# A nanobody against an Arthrobacter DUF6966 protein

A tryptophan on a helix is the most distinctive residue at this site on a DUF6966 domain-containing protein from an unclassified Arthrobacter. The binder is a nanobody of 113 residues, with binding loops CDR1, CDR2 and CDR3. Structures and outcomes are computed, not measured, and each effect rests on how a structure prediction model scores the interface.

Target sequence: MEILSPAAEVSALNIQQPVEEIRDEILSAAAAVRAAARLENDEWRSGVAARIEELFAGVTEAGDLRERAADCLGLYGGMGSFSDVGTELMSDAVSKLRVPLVRARAFEAE

Starting nanobody: QVQLVESGGGLVQPGRSLRLSCAASGYKISFYEMAWYRQAPGKQRELVASITGGGSANYADSVKGRFTISRDNGKNTVYLQMNSLKPEDTAVYYCNVRFRDYWGQGTQVTVSS

Predicted complex (target, then binder):
């Protein structure tokens, strides 16, 4: 049983590719972290979130997606890290950002 | 555990230049705004320059045009190029992760004839 190449059809229709879908999920989740940080006057995490948005803006290549996600996942360390938060709002936003980052780091392209 | 180590200070004559380095370990600085502060004897610590993760820099008025902050994320290092040094620049210079309580030990800069 042969499967037609969906990548060729997607290219012809000029629709968003899987790399860009994961990128956009990261951008949306980073924006949510930035918004939560601003509500809580957490200038440090607001700056980190803005930097994440900068890093993923315009990413179209799988290698870039994986590499930048791997760098960002270094933020999810132990005590005193980006992910070591004391409020439910920020904890939720930071945890939700990790999900697309993990998918990005594990992304495999043809 | 974050460690910041400043270097490059020394005794120089007015009008000369120095380049300070701040090597970070235990922490990738690429995501963080980094800053140089200085403290002269008997004075409060003051912000000299800051640089965002994306490379946007800000300077205290007293150093604009003479000092340049830069970063090399691949080396996990922040720099302060100090040109046209004046006796008023004499201080201990500290590297800092902005908005966090992560400081280096400081490096002495002395500008004197």
């Amino acid at each position: 049983m042969e499967i037609l190449s969906p990548a060729a059809e997607v290219s012809a229709l000029n629709i968003q590719q899987p790399v860009e879908e994961i990128r956009d999920e990261i951008l949306s989740a980073a924006a949510a972290v930035r918004a939560a940080a601003r509500l809580e006057n957490d200038e440090w995490r607001s700056g980190v979130a803005a930097r994440i948005e900068e890093l993923f803006a315009g990413v179209t290549e799988a290698g870039d997606l994986r590499e930048r996600a791997a760098d960002c996942l270094g933020l999810y360390g132990g005590m005193g890290s980006f992910s070591d938060v004391g409020t439910e709002l920020m904890s939720d936003a930071v945890s939700k950002l990790r999900v697309p980052l993990v998918r990005a780091r594990a992304f495999e392209a043809e | 555990q974050v460690q910041l180590v400043e270097s490059g200070g020394g005794l120089v004559q007015p009008g000369r230049s120095l380049r300070l380095s701040c090597a970070a370990s235990g922490y990738k600085i690429s995501f963080y705004e980094m800053a140089w502060y200085r403290q002269a004897p008997g004075k409060q610590r003051e912000l000299v320059a800051s640089i965002t993760g994306g490379g946007s820099a800000n300077y205290a008025d007293s150093v604009k045009g003479r000092f340049t902050i830069s970063r090399d994320n691949g080396k996990n290092t922040v720099y302060l190029q100090m040109n046209s040094l004046k006796p008023e620049d004499t201080a201990v210079y500290y590297c800092n992760v902005r908005f966090r309580d992560y400081w280096g030990q400081g490096t002495q800069v002395t500008v004197s004839s």

Numbering runs sequentially along each chain and follows no antibody scheme. At the start, the nanobody's Phe31 and Tyr32 lie against a largely hydrophobic helical surface, Phe99 and Arg100 meet the target's Trp44, and Lys28 pairs with the target's Asp71. Every replacement is made in the nanobody, and each round is compared with the baseline, the best design so far.

## Round 1

What happens with glutamate in place of both Ser30 and Gly54, and phenylalanine in place of Tyr102?

Result: Predicted affinity falls sharply. In the baseline, the backbone of Ser30 in CDR1 hydrogen-bonds to the target's Arg51, while Gly54 in CDR2 and Tyr102 in CDR3 only graze the target. The variant has no reliable placement. New acids near the target's Glu54 and Asp71 may be repelled, but no replacement can be singled out.

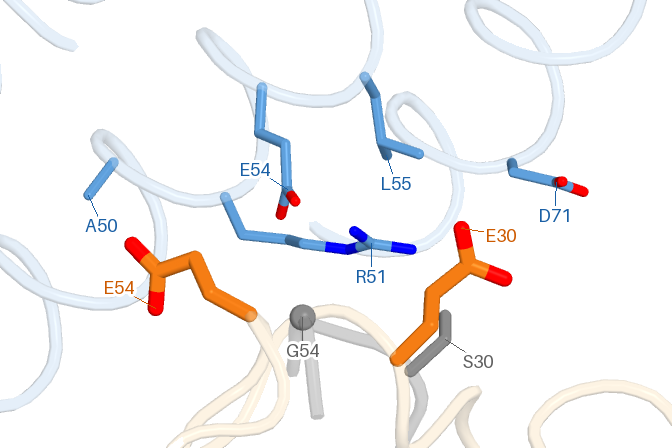
Glutamates at 30 and 54 near the target's Arg51, Glu54 and Asp71, with old side chains gray, new ones orange and target residues blue. These views use one predicted model apiece and draw its polar contacts as dashes; the text follows the consensus of the predictions, so the two can differ.

## Round 2

How does glutamine in place of Arg100 fare?

Result: It is inferior by the score. Arg100, in CDR3, rests on the target's Trp44 and hydrogen-bonds to the backbone of its Gly80. Glutamine keeps the tryptophan contact but loses the bond, which suggests that arginine's long reach and hydrogen-donating tip matter.

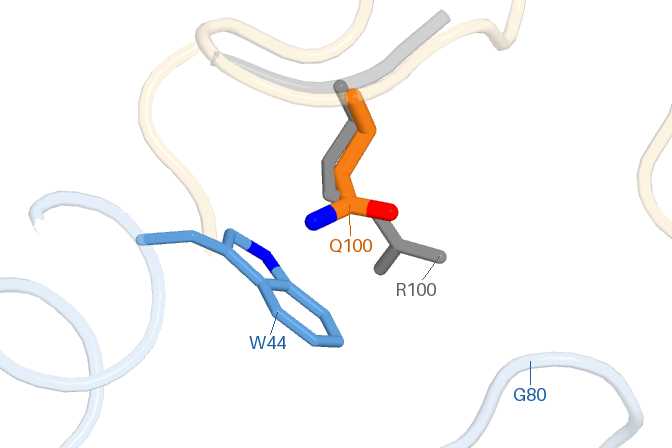
Glutamine in place of Arg100, with the target's Trp44 and Gly80.

## Round 3

What follows from isoleucine in place of Lys28, leucine in place of Phe31 and glycine in place of Phe99?

Result: Predicted affinity decreases greatly. Lys28 forms a salt bridge with the target's Asp71. Phe31 nestles among the target's Ile52, Leu55, Asp71, Cys72 and Leu75, and Phe99 leans on its Glu43 and Trp44. The model cannot settle on a complex for the variant, plausibly because a charge pair and two aromatic rings disappear together.

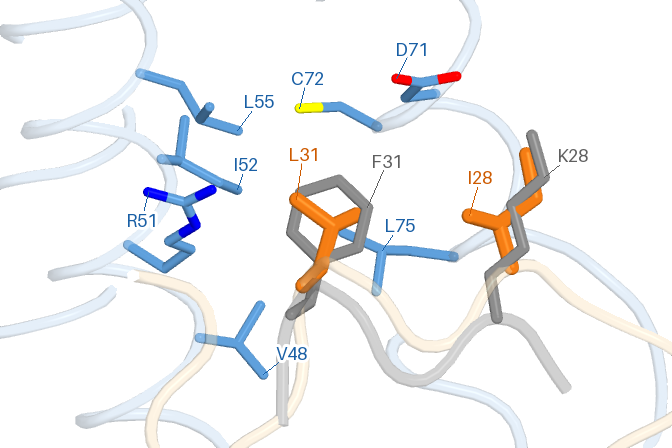
Isoleucine at 28 and leucine at 31, with the target's Ile52, Leu55, Asp71 and Leu75.

## Round 4

What about isoleucine in place of both Phe31 and Phe99, with aspartate in place of Gly53?

Result: The variant comes out far behind in the prediction. Its position on the target is uncertain. Isoleucine is hydrophobic, but its branched shape may be a poor substitute for either flat ring. Aspartate also adds bulk in CDR2, where the backbone of Gly53 hydrogen-bonds to the target's Arg51. Any of the three could be responsible.

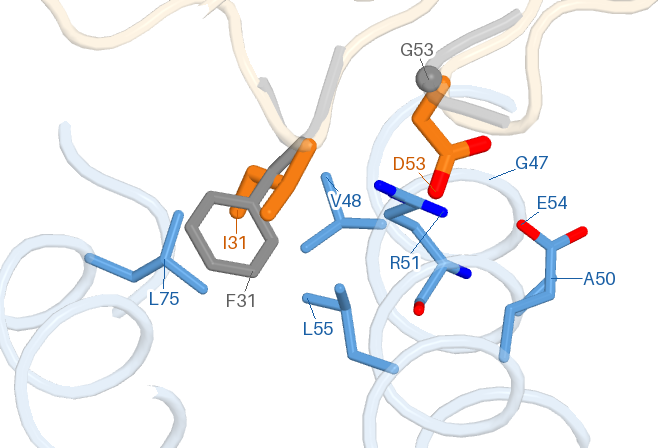
Isoleucine at 31 and aspartate at 53, overlaid on the earlier pose near the target's Arg51, Leu55 and Leu75.

## Round 5

What is the effect of tyrosine in place of both Gly54 and Phe99, plus glutamate in place of Arg98?

Result: The design is much inferior by the score. Gly54 only brushes the target's Arg51 and Glu54, and Arg98 its Trp44, whereas Phe99 has substantial contact. No dependable complex emerges. Added bulk at 54, a reversed charge at 98 and a hydroxyl at 99 are all possible causes.

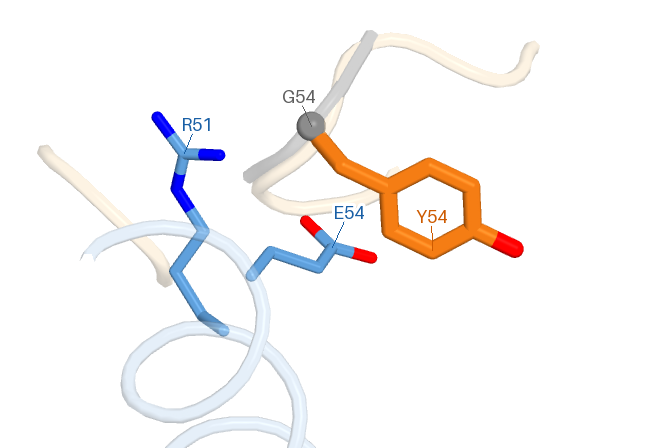
Tyrosine in place of Gly54, overlaid on the earlier pose beside the target's Arg51 and Glu54.

## Round 6

What does aspartate in place of Gly54 do alone?

Result: Predicted affinity falls. Where glycine hardly reaches the target, aspartate presses against the target's Glu54. Repulsion between the two negative charges probably outweighs the extra contact, although losing glycine's backbone freedom could also contribute.

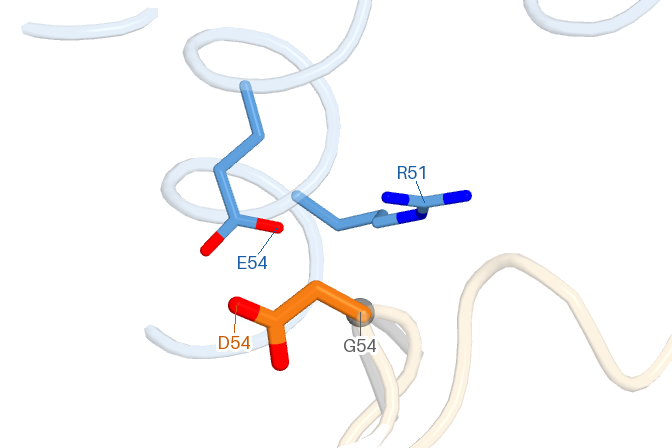
Aspartate in place of Gly54, with the target's Arg51 and Glu54.

## Round 7

How does the design respond to isoleucine in place of Tyr32, asparagine in place of Gly54 and tryptophan in place of Phe99?

Result: Predicted affinity decreases steeply. In the baseline, Tyr32 in CDR1 spans the target's Trp44, Val48 and Leu75. The variant cannot be placed with confidence. Isoleucine may cover too little of that surface, or the larger residues at 54 and 99 may not fit.

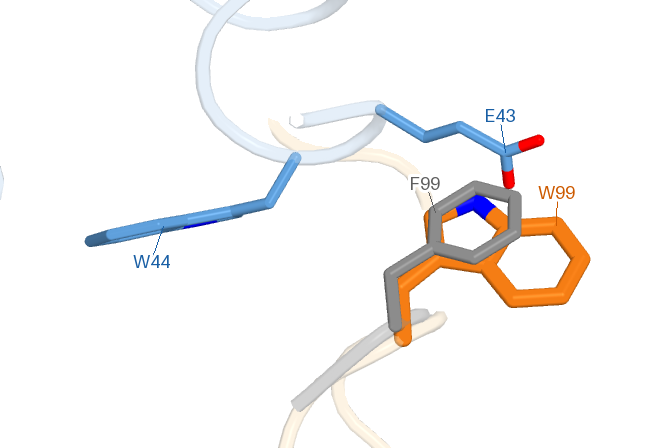
Tryptophan in place of Phe99, overlaid on the earlier pose beside the target's Glu43 and Trp44.

## Round 8

How does phenylalanine in place of Tyr32 fare?

Result: Predicted affinity rises. The ring still lies on the target's Trp44, Val48 and Leu75, and shedding the hydroxyl probably suits these nonpolar neighbors. Elsewhere in CDR1, Tyr27 gains a hydrogen bond to the backbone of the target's Leu75, so a shift in the loop may contribute. The Phe32 design becomes the baseline.

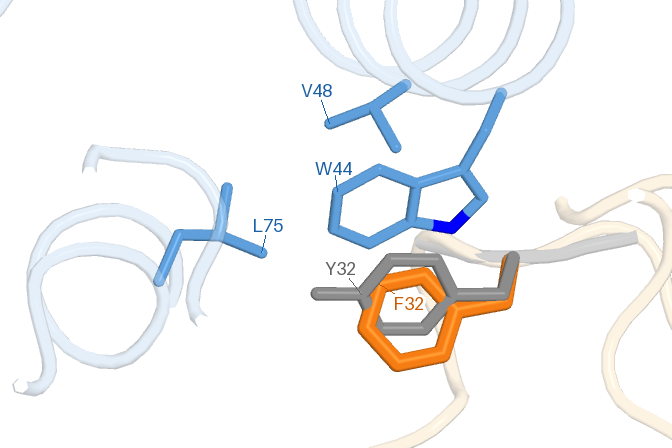
Phenylalanine in place of Tyr32, with the target's Trp44, Val48 and Leu75.

## Round 9

What happens with serine in place of Gly53?

Result: It comes out far behind in the prediction. In this baseline, Gly53 only skims the target's Arg51. Serine makes fuller contact with it, but the nanobody's Tyr27 loses its hydrogen bond to the target's Leu75. Even a small side chain here may nudge the nanobody out of position or strain a turn that needs glycine.

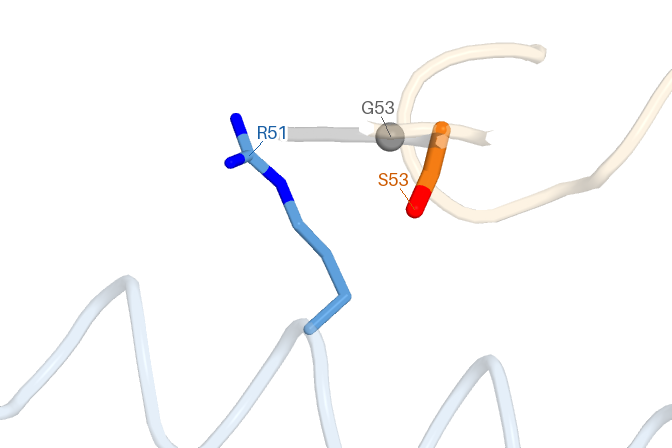
Serine in place of Gly53, with the target's Arg51.

## Round 10

What does proline in place of Phe99 do?

Result: Predicted affinity falls a long way. Phe99 lies against the target's Glu43 and Trp44, and with proline there is no trustworthy model of the complex. Proline both removes the aromatic ring and constrains the CDR3 backbone, so lost contact or altered loop shape could explain this.

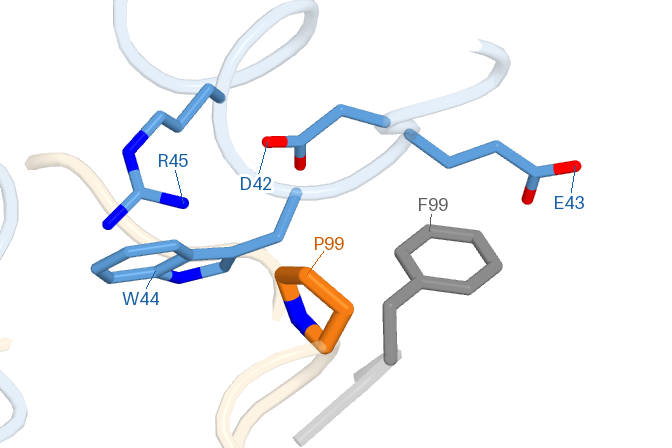
Proline in place of Phe99, overlaid on the earlier pose near the target's Glu43 and Trp44.

## Round 11

What follows from asparagine in place of Tyr27, glutamine in place of Ser30 and leucine in place of Tyr102?

Result: The variant is superior by the score. Tyr27 touches the target's Ser81 and bonds to its Leu75 backbone, whereas Asn27 bonds to the backbone of the target's Gly74. Ser30 has little contact in this baseline, but Gln30 hydrogen-bonds to the target's Asp71 and, through its own backbone, to the target's Arg51. The nanobody's Lys28 also settles against that aspartate.

Leu102 gives up the bond Tyr102 makes to the target's Gly80 backbone and has no stable contact. The richer polar network in CDR1 may outweigh that loss, though no replacement is tested separately. All three enter the baseline.

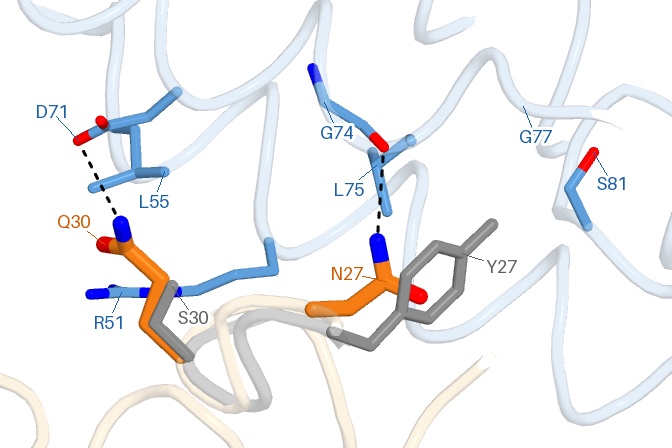
Asparagine at 27 and glutamine at 30, with the target's Arg51, Asp71, Gly74 and Leu75.

## Round 12

What is the effect of histidine in place of Arg98?

Result: Predicted affinity decreases. Both residues make only glancing contact with the target's Trp44, so the contacts do not explain the difference.

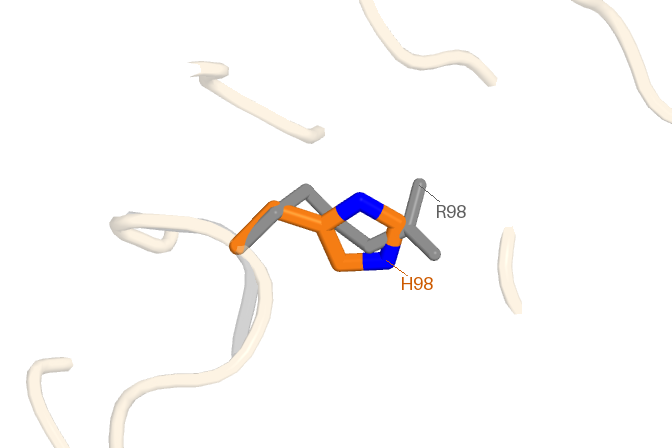
Histidine in place of Arg98, with no target residue close enough to be drawn.

## Round 13

And lysine in place of Arg98?

Result: Predicted affinity is about unchanged, and the baseline keeps Arg98. Lysine, too, scarcely reaches the target's Trp44. Taken with histidine's result, this hints that a long, positively charged side chain is useful here, perhaps indirectly.

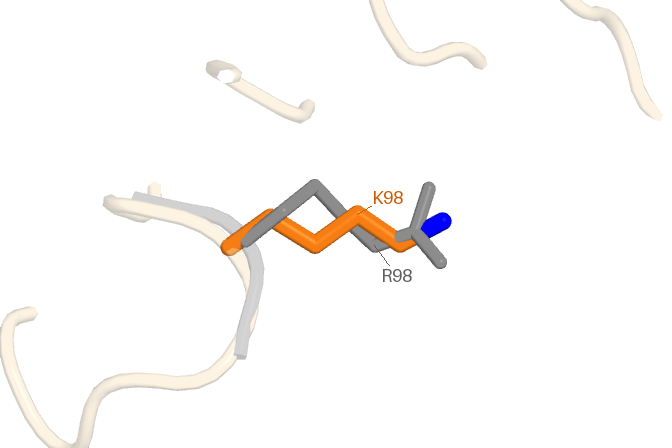
Lysine in place of Arg98, with no target residue near enough to appear.

## Round 14

How does methionine in place of Arg100 fare?

Result: It is far inferior by the score. The model finds no convincing arrangement of the two proteins. Methionine could in principle lie on the target's Trp44, but its side chain cannot donate arginine's hydrogen bond to the target's Gly80. As with glutamine, length alone seems insufficient.

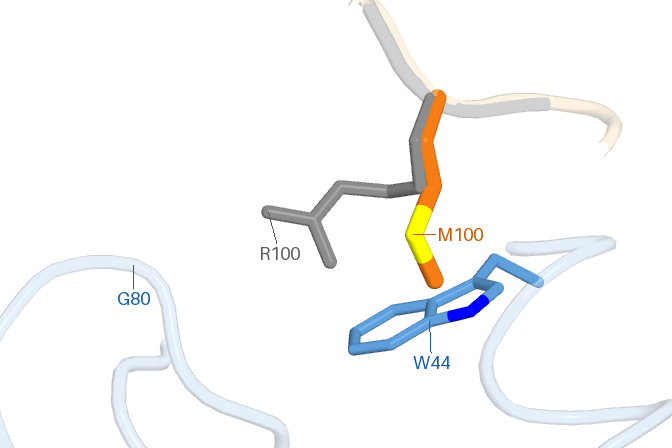
Methionine in place of Arg100, overlaid on the earlier pose with the target's Trp44 and Gly80.

## Round 15

What about glycine in place of Asn27, leucine in place of Phe32 and glutamate in place of Gly53?

Result: Predicted affinity falls heavily. The variant's placement is unresolved. Glycine removes the amide at the position that bonds to the target's Gly74, and leucine offers less surface to the target's Trp44, Val48 and Leu75. Glutamate fills a position where even serine is costly, but the individual effects are unknown.

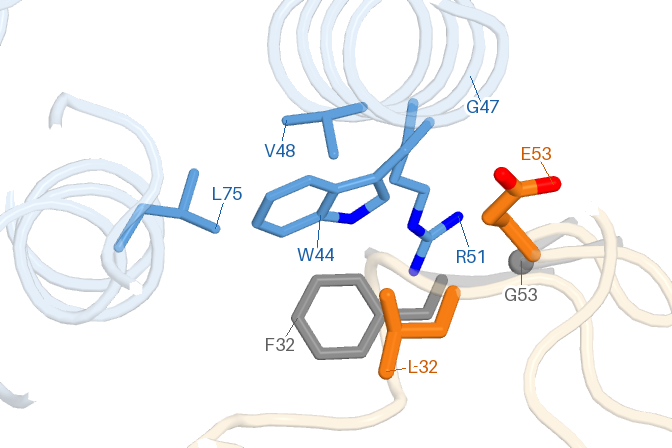
Leucine at 32 and glutamate at 53, with the target's Trp44, Val48, Arg51 and Leu75.

## Round 16

What happens with tyrosine in place of Phe31, asparagine in place of Gly54 and phenylalanine in place of Arg100?

Result: The design comes out far behind in the prediction. No well-defined complex is obtained. Tyrosine may push a hydroxyl into the target's hydrophobic patch around Ile52 and Leu55, and asparagine displaces a loop glycine. Phenylalanine cannot supply arginine's bond to the target's Gly80, though the cause is not isolated.

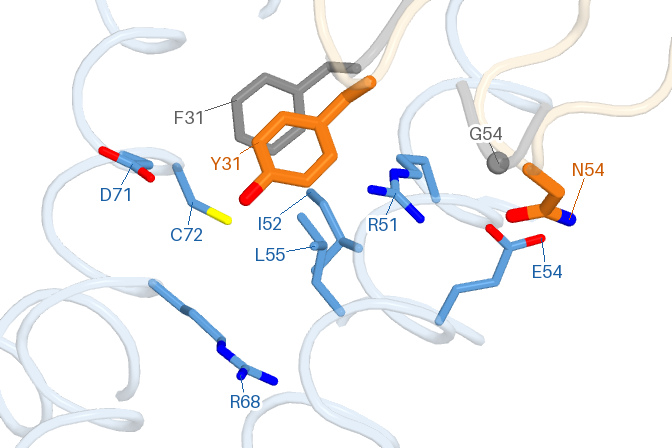
Tyrosine at 31 and asparagine at 54, overlaid on the earlier pose near the target's Ile52, Glu54, Leu55 and Cys72.

## Round 17

What follows from asparagine in place of Phe31, tyrosine in place of Phe32 and leucine in place of Phe99?

Result: Predicted affinity decreases sharply. These three rings cover the target from Trp44 across to Leu55 and Cys72, and the variant has no credible docked position. Tyrosine reverses the favorable replacement of round 8, while the other two remove rings altogether. The combined loss of nonpolar surface is a plausible cause.

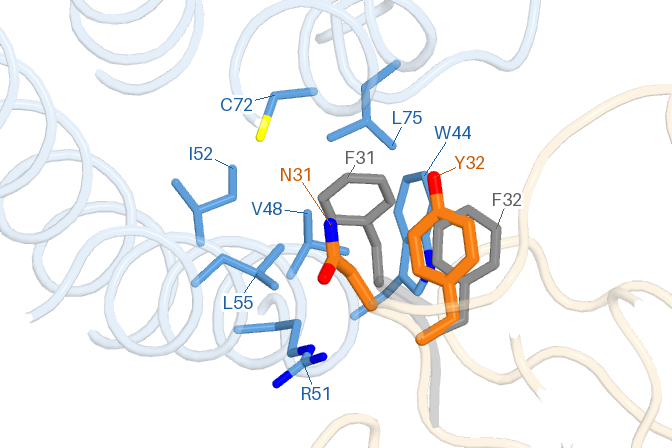
Asparagine at 31 and tyrosine at 32, overlaid on the earlier pose with the target's Trp44, Ile52, Leu55 and Leu75.

## What does this target want from a binder?

The best design is the baseline from round 11, carrying Asn27, Gln30, Phe32 and Leu102. It comes out far ahead of the start in the prediction, and its interface is modelled with confidence.

Final nanobody: QVQLVESGGGLVQPGRSLRLSCAASGNKIQFFEMAWYRQAPGKQRELVASITGGGSANYADSVKGRFTISRDNGKNTVYLQMNSLKPEDTAVYYCNVRFRDLWGQGTQVTVSS

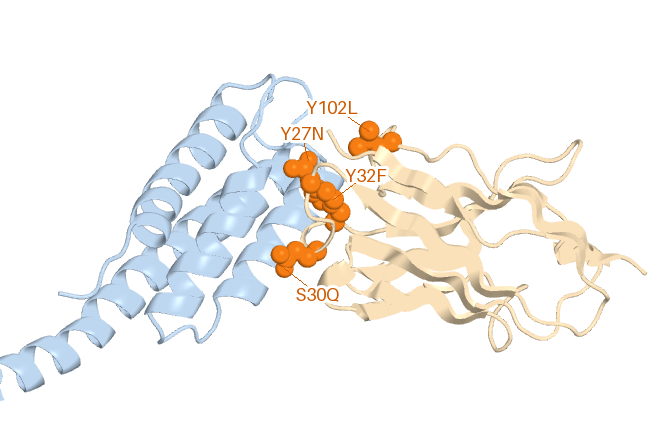
The final complex, with the target pale blue, the nanobody pale orange and side chains that differ from the start as orange spheres.

The predictions favor an aromatic core. The nanobody's Phe31 fits among the target's Ile52, Leu55, Cys72 and Leu75, Phe32 covers its Trp44, Val48 and Leu75, and Phe99 meets its Glu43 and Trp44. Phenylalanine outscores tyrosine at 32. Every variant altering 31 or 99 falls far behind, although only proline at 99 is tested alone.

Around that core, the predictions favor polar side chains with specific partners. Arg100 both lies on the target's Trp44 and reaches its Gly80 backbone. Lys28 and Gln30 engage the target's Asp71, and Asn27 bonds to its Gly74 backbone, though the evidence for these three comes only from contacts and combined replacements. Arginine or lysine serves at 98.

They also favor keeping the nanobody's glycines at 53 and 54. The changes to avoid are a side chain at 53, an acid beside the target's Glu54, loss of the arginine at 100, and trading the core rings for smaller or more polar residues.